# Nanobody variants against a DUF2141 domain-containing protein

The target, a DUF2141 domain-containing protein: MIVRPALLALMLAAGSAAAADLTVTVSDIRVQTGQLKIAVIGSAEGWDGKAKPAAVDAAPAAGTQATFRFADLPPGAYAVQVMHDENDNGKLDTNFVGMPIEGYGFSNNPPVMRKPTWDEARFELAADGATLVVHLR

The starting nanobody: EVQLVESGGGLVQPGGSLRLSCAASGFTFSDYAMSWVRQAPGKGLEWVATISLSGDRTDYVDSVKGRFTISRDNAKKSLYLQMNSLRAEDTAVYYCAKIEDYIGGDGSRGQGTLVTVSS

Predicted starting complex, target first:
Amino acid sequence: MIVRPALLALMLAAGSAAAADLTVTVSDIRVQTGQLKIAVIGSAEGWDGKAKPAAVDAAPAAGTQATFRFADLPPGAYAVQVMHDENDNGKLDTNFVGMPIEGYGFSNNPPVMRKPTWDEARFELAADGATLVVHLR
Amino acid sequence: EVQLVESGGGLVQPGGSLRLSCAASGFTFSDYAMSWVRQAPGKGLEWVATISLSGDRTDYVDSVKGRFTISRDNAKKSLYLQMNSLRAEDTAVYYCAKIEDYIGGDGSRGQGTLVTVSS
Repeated sequence: MIVRPALLALMLAAGSAAAADLTVTVSDIRVQTGQLKIAVIGSAEGWDGKAKPAAVDAAPAAGTQATFRFADLPPGAYAVQVMHDENDNGKLDTNFVGMPIEGYGFSNNPPVMRKPTWDEARFELAADGATLVVHLR
Repeated sequence: EVQLVESGGGLVQPGGSLRLSCAASGFTFSDYAMSWVRQAPGKGLEWVATISLSGDRTDYVDSVKGRFTISRDNAKKSLYLQMNSLRAEDTAVYYCAKIEDYIGGDGSRGQGTLVTVSS
């Protein structure tokens, strides 16, 4: 059985290649009020609300597009969901079932009139990173 | 387990200042945007401020703009709220909170720290 010194060499390299950067540009921001909220979801279970997202960011809707950067994500399959939350009056939206949402977007921009499935939205994040554009609609 | 522990509240006169801190553990702090929310006696929760995961973008409820500053130190897994020019209407329990609300999550928050602004 020829079994490998290569496994030891792989372990030494893993420290430098264990994480990847994701950049998401959100475009087609129609109004410059409220906040953009963005979730990076690392599994089909997470897409269905059954697991926590891998990362979550928020920023004011200050221009016609906005860029979000997520550092040090493990390489693998991900999907991105973006919401433009127009509730800028200071009221907290916890327990609110129907938020006043200006728009949403998803990775791969699937041309469906429903929430995409995990398979429709997912992409592979390689060790050297990824850059996406998500169009709000 | 996610833990958020607020501190720095107290009794202060109008016009005074306080700095709130929140120590985070049990999650990758730098992967989450964070908020301060508050609850005045007998009132519902009010959003106060939000900070992006890197700290480069912030937003505030109008009533605190120019007086409060949210900041974070990702290396120390800590969130801060510098409160200046305090007013009686700022009296509340202040909570540090994770933002997860658009995926149906319940958003984590700490136990709170009481700020009382009174003569």

The site centers on the target strand from Ala54 to Pro60. The binder's CDR1 pairs with its backbone, CDR2 lies alongside and reaches target Phe68 and Phe70, and the framework meets the target loop carrying Gly90 and Leu92. Numbering is sequential along each chain, with no antibody scheme.

All structures and outcomes here come from computation, and none from laboratory measurement. Each trial is compared with the incumbent, the best design so far.

## CDR3 and CDR2

Trial 1. Binder Ile103 has no steady target contact. Is phenylalanine in place of Ile103 expected to leave binding unaffected?

Prediction: No, binding drops sharply, and the variant cannot be placed reliably on the target. The contacts do not explain the loss.

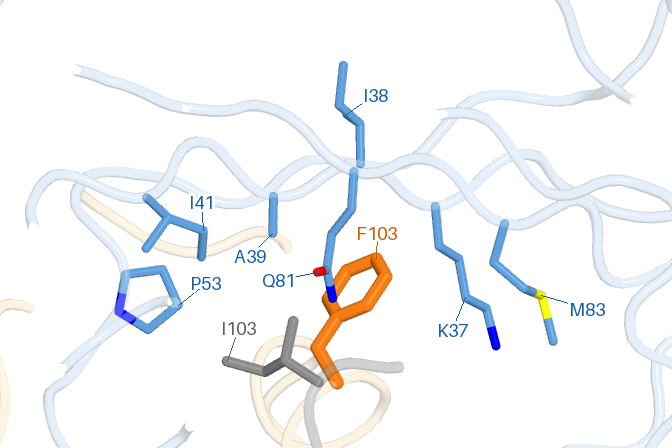
Phenylalanine (orange) in place of binder Ile103 (gray), with target Lys37, Gln81 and Met83 (blue). Each close-up shows one of several predicted models, with close polar atoms joined by dashes; the discussion ignores those that don't recur across predictions.

Trial 2. Binder Leu53 rests against target Asp57 and Phe70, and its backbone hydrogen-bonds to that aspartate. Does asparagine in place of Leu53 make a better, worse or equivalent predicted binder?

Prediction: A far worse one, with no dependable pose. A small polar amide probably covers the aromatic ring poorly.

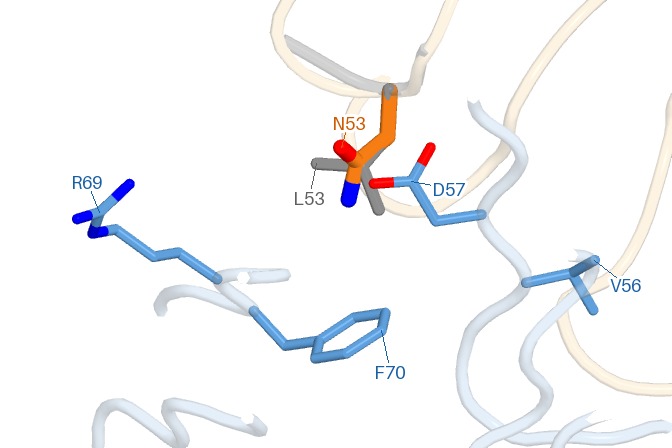
Asparagine in place of binder Leu53, overlaid on the earlier pose, with target Asp57 and Phe70.

Trial 3. Binder Arg57 lies against target Ala59 and Phe68 and hydrogen-bonds to the target's Thr67 backbone. Does tyrosine in place of Arg57 gain or lose predicted affinity?

Prediction: It loses a great deal, and its docking becomes uncertain. A rigid ring may be unable to copy arginine's flexible reach to that backbone.

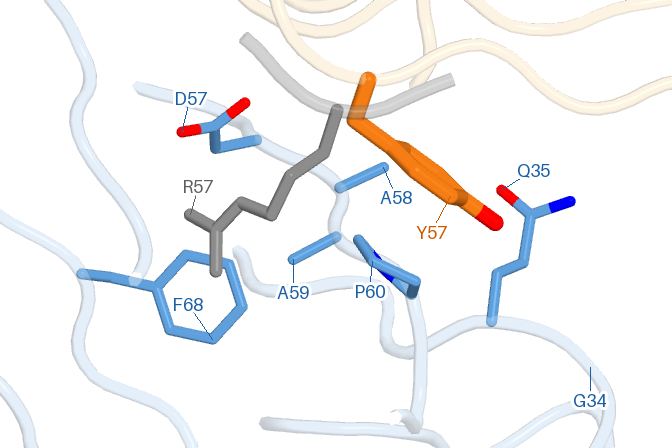
Tyrosine in place of binder Arg57, with target Ala59, Pro60 and Phe68.

Trial 4. Binder Ile99 only grazes target Val56 and Ala58. Does valine in place of Ile99 hurt modelled binding?

Prediction: No, it helps, and this variant becomes the incumbent. Val99 packs against target Val56, perhaps because a branched side chain one carbon smaller settles more easily against the strand.

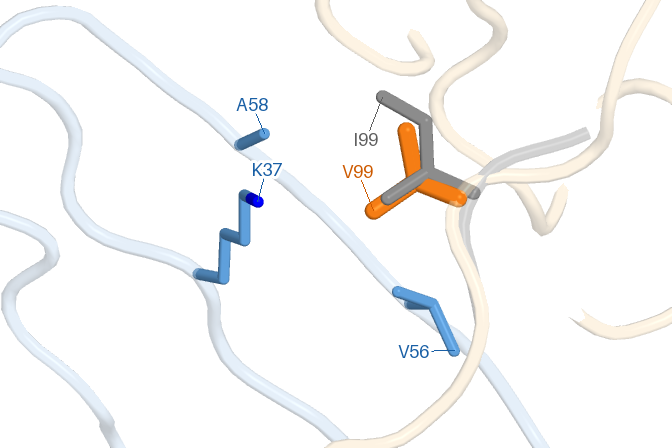
Valine in place of binder Ile99, with target Lys37, Val56 and Ala58.

## Along the target's central strand

Trial 5. Binder Asp31 touches target Ala55 and pairs backbone to backbone with target Val56. Does asparagine in place of Asp31 retain, exceed or fall short of the incumbent's predicted binding?

Prediction: It far exceeds it and is carried forward. Asn31 keeps both contacts and adds a hydrogen bond to the target's Ala54 backbone. The likely reason is that an amide can donate to a carbonyl, which a charged aspartate cannot. The gain comes despite binder Lys98 now lying near the like-charged target Lys52.

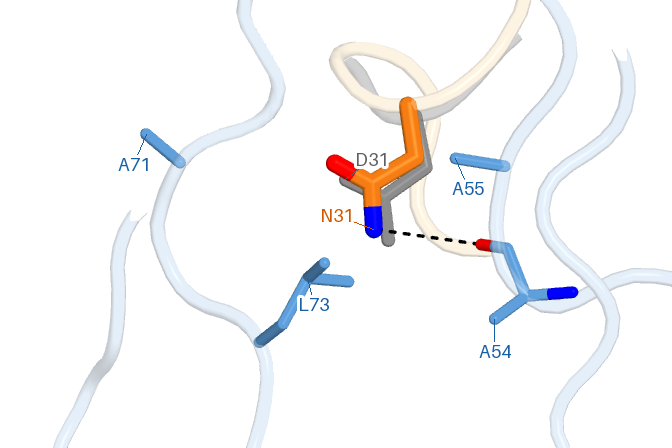
Asparagine in place of binder Asp31, with target Ala54 and Ala55.

Trial 6. Binder Thr50 brushes target Gln35 and Ala58. Which is expected to bind more tightly, the incumbent or the variant with serine in place of Thr50?

Prediction: The incumbent. Ser50 still brushes target Gln35 but no longer reaches Ala58, suggesting that threonine's methyl group usefully fills space.

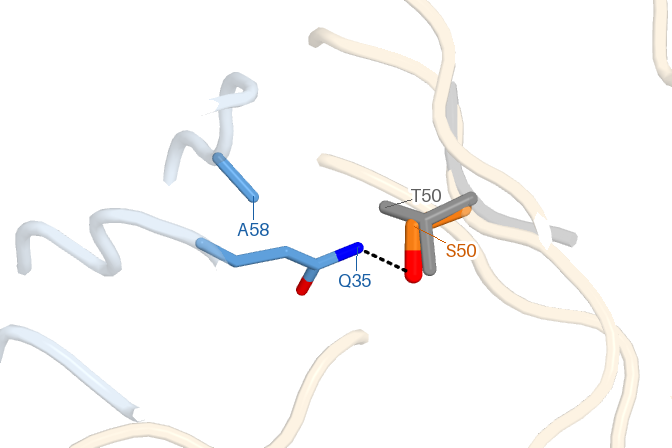
Serine in place of binder Thr50, with target Gln35 and Ala58.

Trial 7. Binder Leu53 sits against target Asp57 and Phe70. Does tyrosine in place of Leu53 leave computed binding unaffected?

Prediction: No, binding drops. Tyr53 trades target Asp57 for Ala55, keeps Phe70 and hydrogen-bonds to the Ala71 backbone. The pose shifts: CDR1 gains contacts with target Lys52 and Pro53, but binder Asn31 loses target Ala54 and Ala55, and binder Tyr32 loses its hydrogen bond. The large ring seems to displace the neighboring loop.

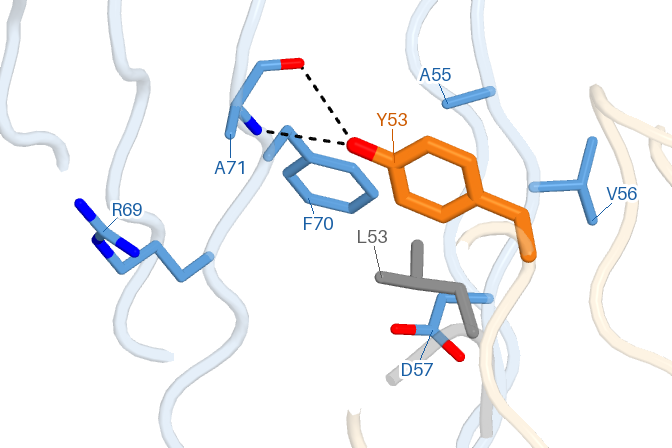
Tyrosine in place of binder Leu53, with target Ala55, Phe70 and Ala71.

Trial 8. Binder Ser52 lightly touches target Asp57 and Ala58, while Gly105 in CDR3 has no lasting contact. Do lysine in place of Ser52 and valine in place of Gly105 make a better, worse or equivalent predicted binder?

Prediction: A much worse one, without a trustworthy pose. Lysine may crowd the strand, or valine may strain CDR3; neither mutation is tested alone.

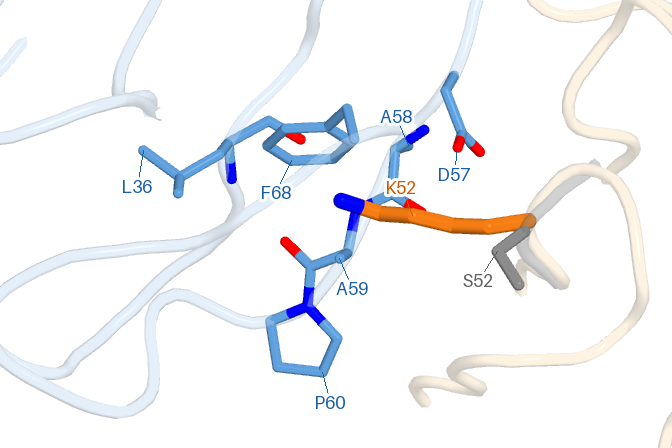
Lysine in place of binder Ser52, overlaid on the earlier pose, with target Asp57 and Ala58.

Trial 9. Binder Ala33 shares a backbone hydrogen bond with target Val56 and nestles against target Asp57 and Ala58. Does serine in place of Ala33 gain or lose predicted affinity?

Prediction: It loses heavily, and no clear docking emerges. Serine could make the same backbone bond, so the likely problem is burying a hydroxyl in a snug space.

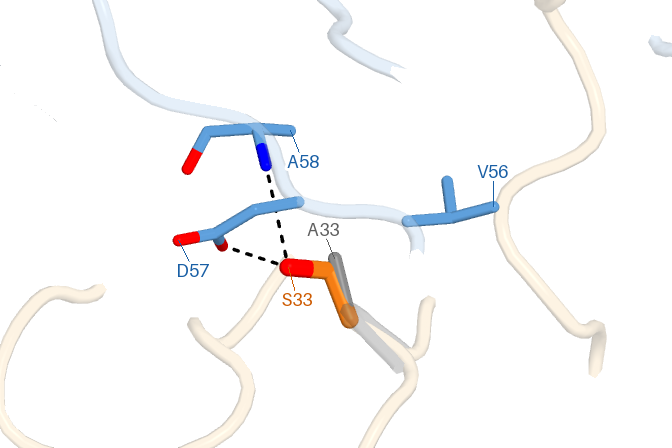
Serine in place of binder Ala33, with target Val56, Asp57 and Ala58.

Trial 10. Binder Asn31 engages target Ala54 through Val56, while binder Tyr32 hydrogen-bonds to the target's Pro53 backbone and leans on Val56. Do serine in place of Asn31 and alanine in place of Tyr32 hurt modelled binding?

Prediction: Yes, severely, leaving the pose unresolved. Shortening both side chains plausibly removes support for the strand pairing, though their shares cannot be separated.

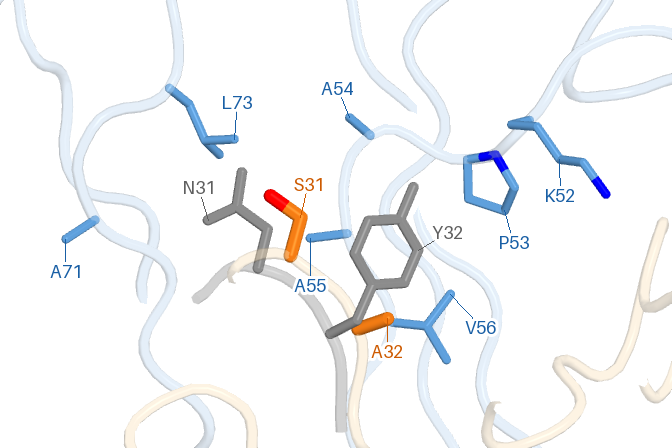
Serine and alanine in place of binder Asn31 and Tyr32, with target Pro53 through Val56.

## CDR3 and the target's sheet

Trial 11. In the incumbent, binder Tyr102 rests on target Leu92. Does phenylalanine in place of Tyr102 retain, exceed or fall short of the incumbent's predicted binding?

Prediction: It roughly retains it, and the incumbent stays. In a shifted pose, Phe102 meets target Gln81, Val82 and Met83, while binder Leu45, Glu46 and Trp47 lose contacts with target Gly90 or Leu92. The gains and losses may cancel.

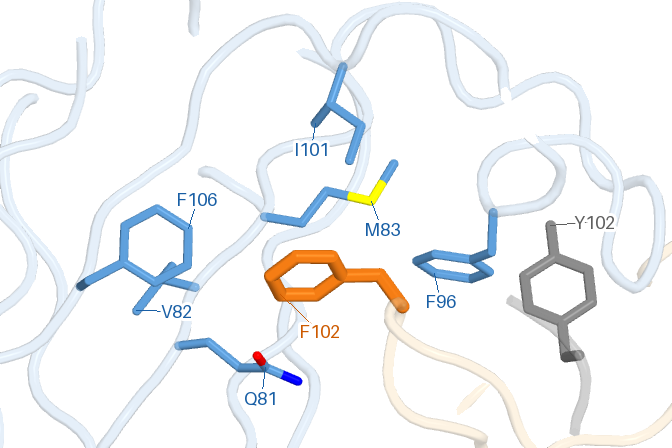
Phenylalanine in place of binder Tyr102, the old binder overlaid on the new pose, with target Gln81 through Met83.

Trial 12. Binder Leu53 contacts target Asp57 and Phe70, and binder Ile103 now touches target Lys37. Which is expected to bind more tightly, the incumbent or the variant with lysine in place of Leu53 and phenylalanine in place of Ile103?

Prediction: The incumbent, by far. Lys53 keeps leucine's contacts and hydrogen-bonds to the target's Arg69 backbone, while Phe103 lies against target Gln81 through Met83. A salt bridge from binder Arg57 to target Asp57 disappears, which may contribute. Trial 1 casts suspicion on Phe103, but neither mutation is isolated in this incumbent.

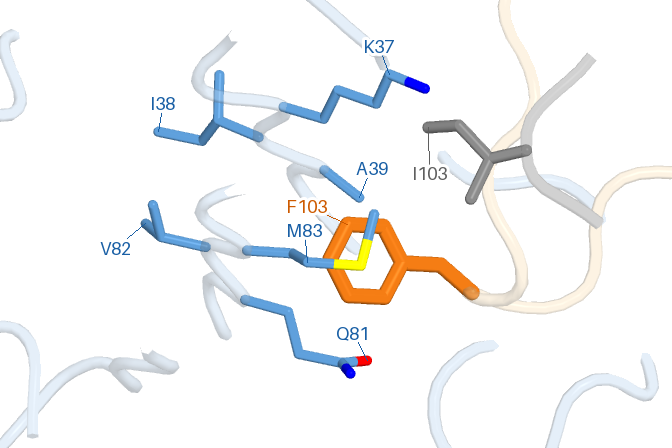
Phenylalanine in place of binder Ile103, the old binder overlaid on the new pose, with target Lys37, Gln81 and Met83.

Trial 13. Binder Asp101 has no steady partner, and binder Tyr102 touches target Leu92. Do leucine in place of Asp101 and glutamate in place of Tyr102 leave computed binding unaffected?

Prediction: No, binding rises, and both mutations join the incumbent. Leu101 packs against target Lys37, Ile38, Ala39, Gln81 and Met83, while Glu102 makes no lasting contact. Covering the nonpolar parts of this patch plausibly helps, but the result belongs to the pair.

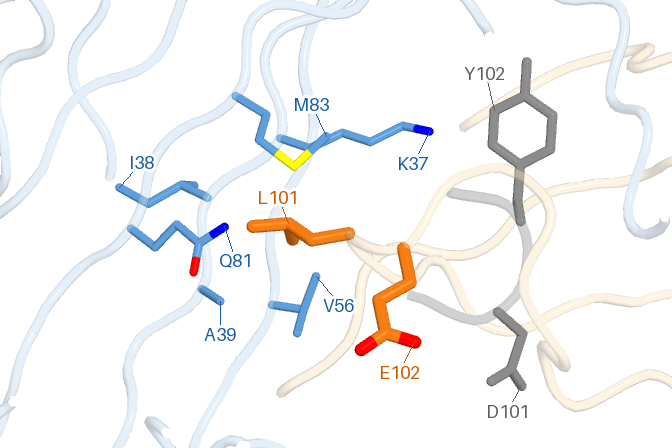
Leucine and glutamate in place of binder Asp101 and Tyr102, the old binder overlaid on the new pose, with target Lys37, Ala39 and Met83.

## Across the three CDRs

Trial 14. Binder Leu53 still lies on target Asp57 and Phe70. Does histidine in place of Leu53 make a better, worse or equivalent predicted binder?

Prediction: About equivalent, so leucine stays. His53 preserves those contacts and hydrogen-bonds to the target's Arg69 backbone, while binder Leu101 loses target Met83. Histidine may offer more packing surface than asparagine without tyrosine's bulk.

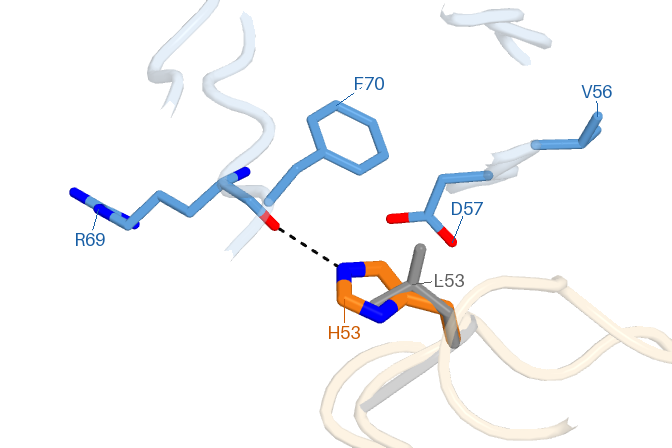
Histidine in place of binder Leu53, with target Asp57, Arg69 and Phe70.

Trial 15. In this incumbent, binder Ile103 has no consistent target contact. Does phenylalanine in place of Ile103 gain or lose predicted affinity?

Prediction: Neither; affinity is essentially unchanged, and isoleucine stays. Phe103 finds no steady partner either. The contrast with trial 1 suggests that this mutation's effect depends on the surrounding design.

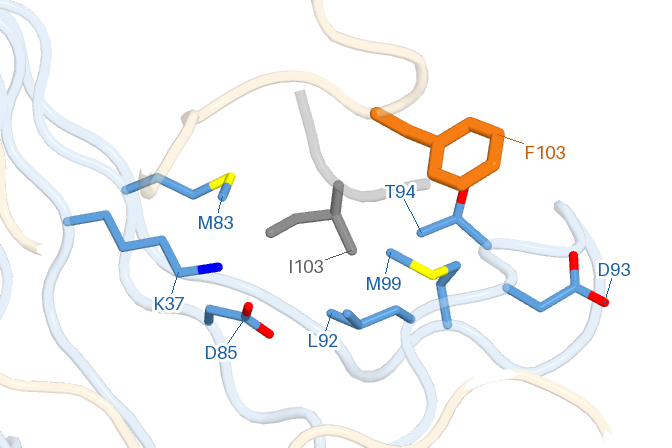
Phenylalanine in place of binder Ile103, with target Lys37, Met83 and Leu92.

Trial 16. Binder Tyr32 hydrogen-bonds to the target's Pro53 backbone and rests against Val56. Does aspartate in place of Tyr32 hurt modelled binding?

Prediction: No, binding is about the same, and the incumbent stands. Asp32 lacks the hydrogen bond and only grazes target Val56. Binder Val99 gains target Ala58, while binder Leu101 loses target Met83. The tyrosine appears less important here than its contacts suggest.

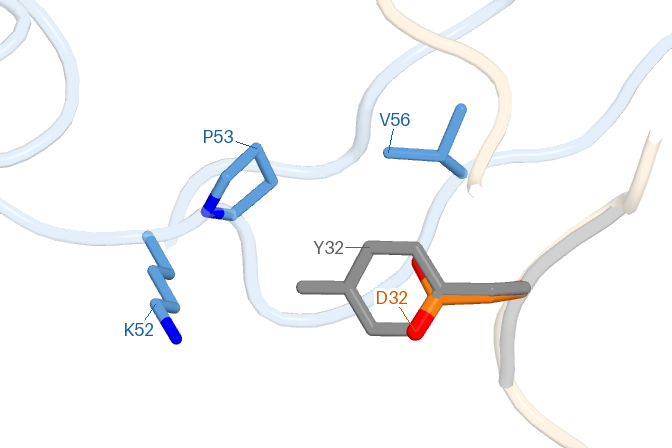
Aspartate in place of binder Tyr32, with target Lys52, Pro53 and Val56.

## The whole interface

The best design comes from trial 13, carrying Asn31, Val99, Leu101 and Glu102. Its predicted binding is far better than the start's, and its interface is modelled with confidence.

Its sequence: EVQLVESGGGLVQPGGSLRLSCAASGFTFSNYAMSWVRQAPGKGLEWVATISLSGDRTDYVDSVKGRFTISRDNAKKSLYLQMNSLRAEDTAVYYCAKVELEIGGDGSRGQGTLVTVSS

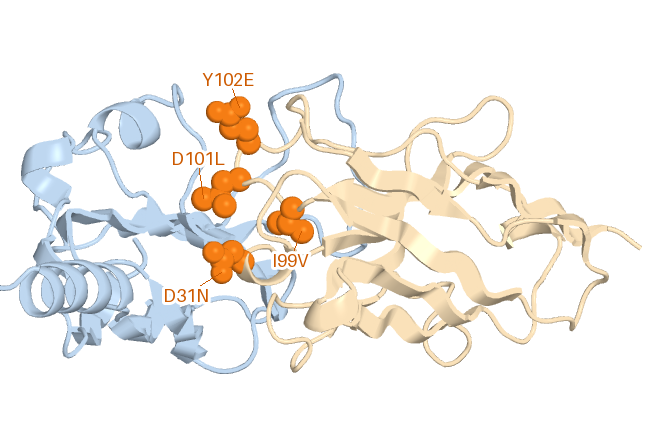
The final complex, with the target pale blue, the binder pale orange and side chains that differ from the start as orange spheres.

What does this target want from a binder?

The predictions favor backbone pairing with target Val56 through binder positions 31 and 33, with a hydrogen-bond-donating asparagine at 31 and a small, nonpolar alanine at 33. In CDR2 they favor threonine at 50, a medium-sized leucine or histidine at 53 against target Phe70, and arginine's long reach at 57. In CDR3 they favor compact valine at 99 and hydrophobic leucine at 101, tested only alongside Glu102. Binder Val37 and Trp47 on target Leu92, and binder Asp59 on target Pro60, complete the modelled interface but are never varied.

Binder positions 32 and 102 appear more forgiving, while phenylalanine at 103 is tolerated only in the best design. The predictions disfavor serine at 33 or 50, asparagine or tyrosine at 53, and tyrosine at 57, along with the pairs Ser31 with Ala32, Lys52 with Val105, and Lys53 with Phe103.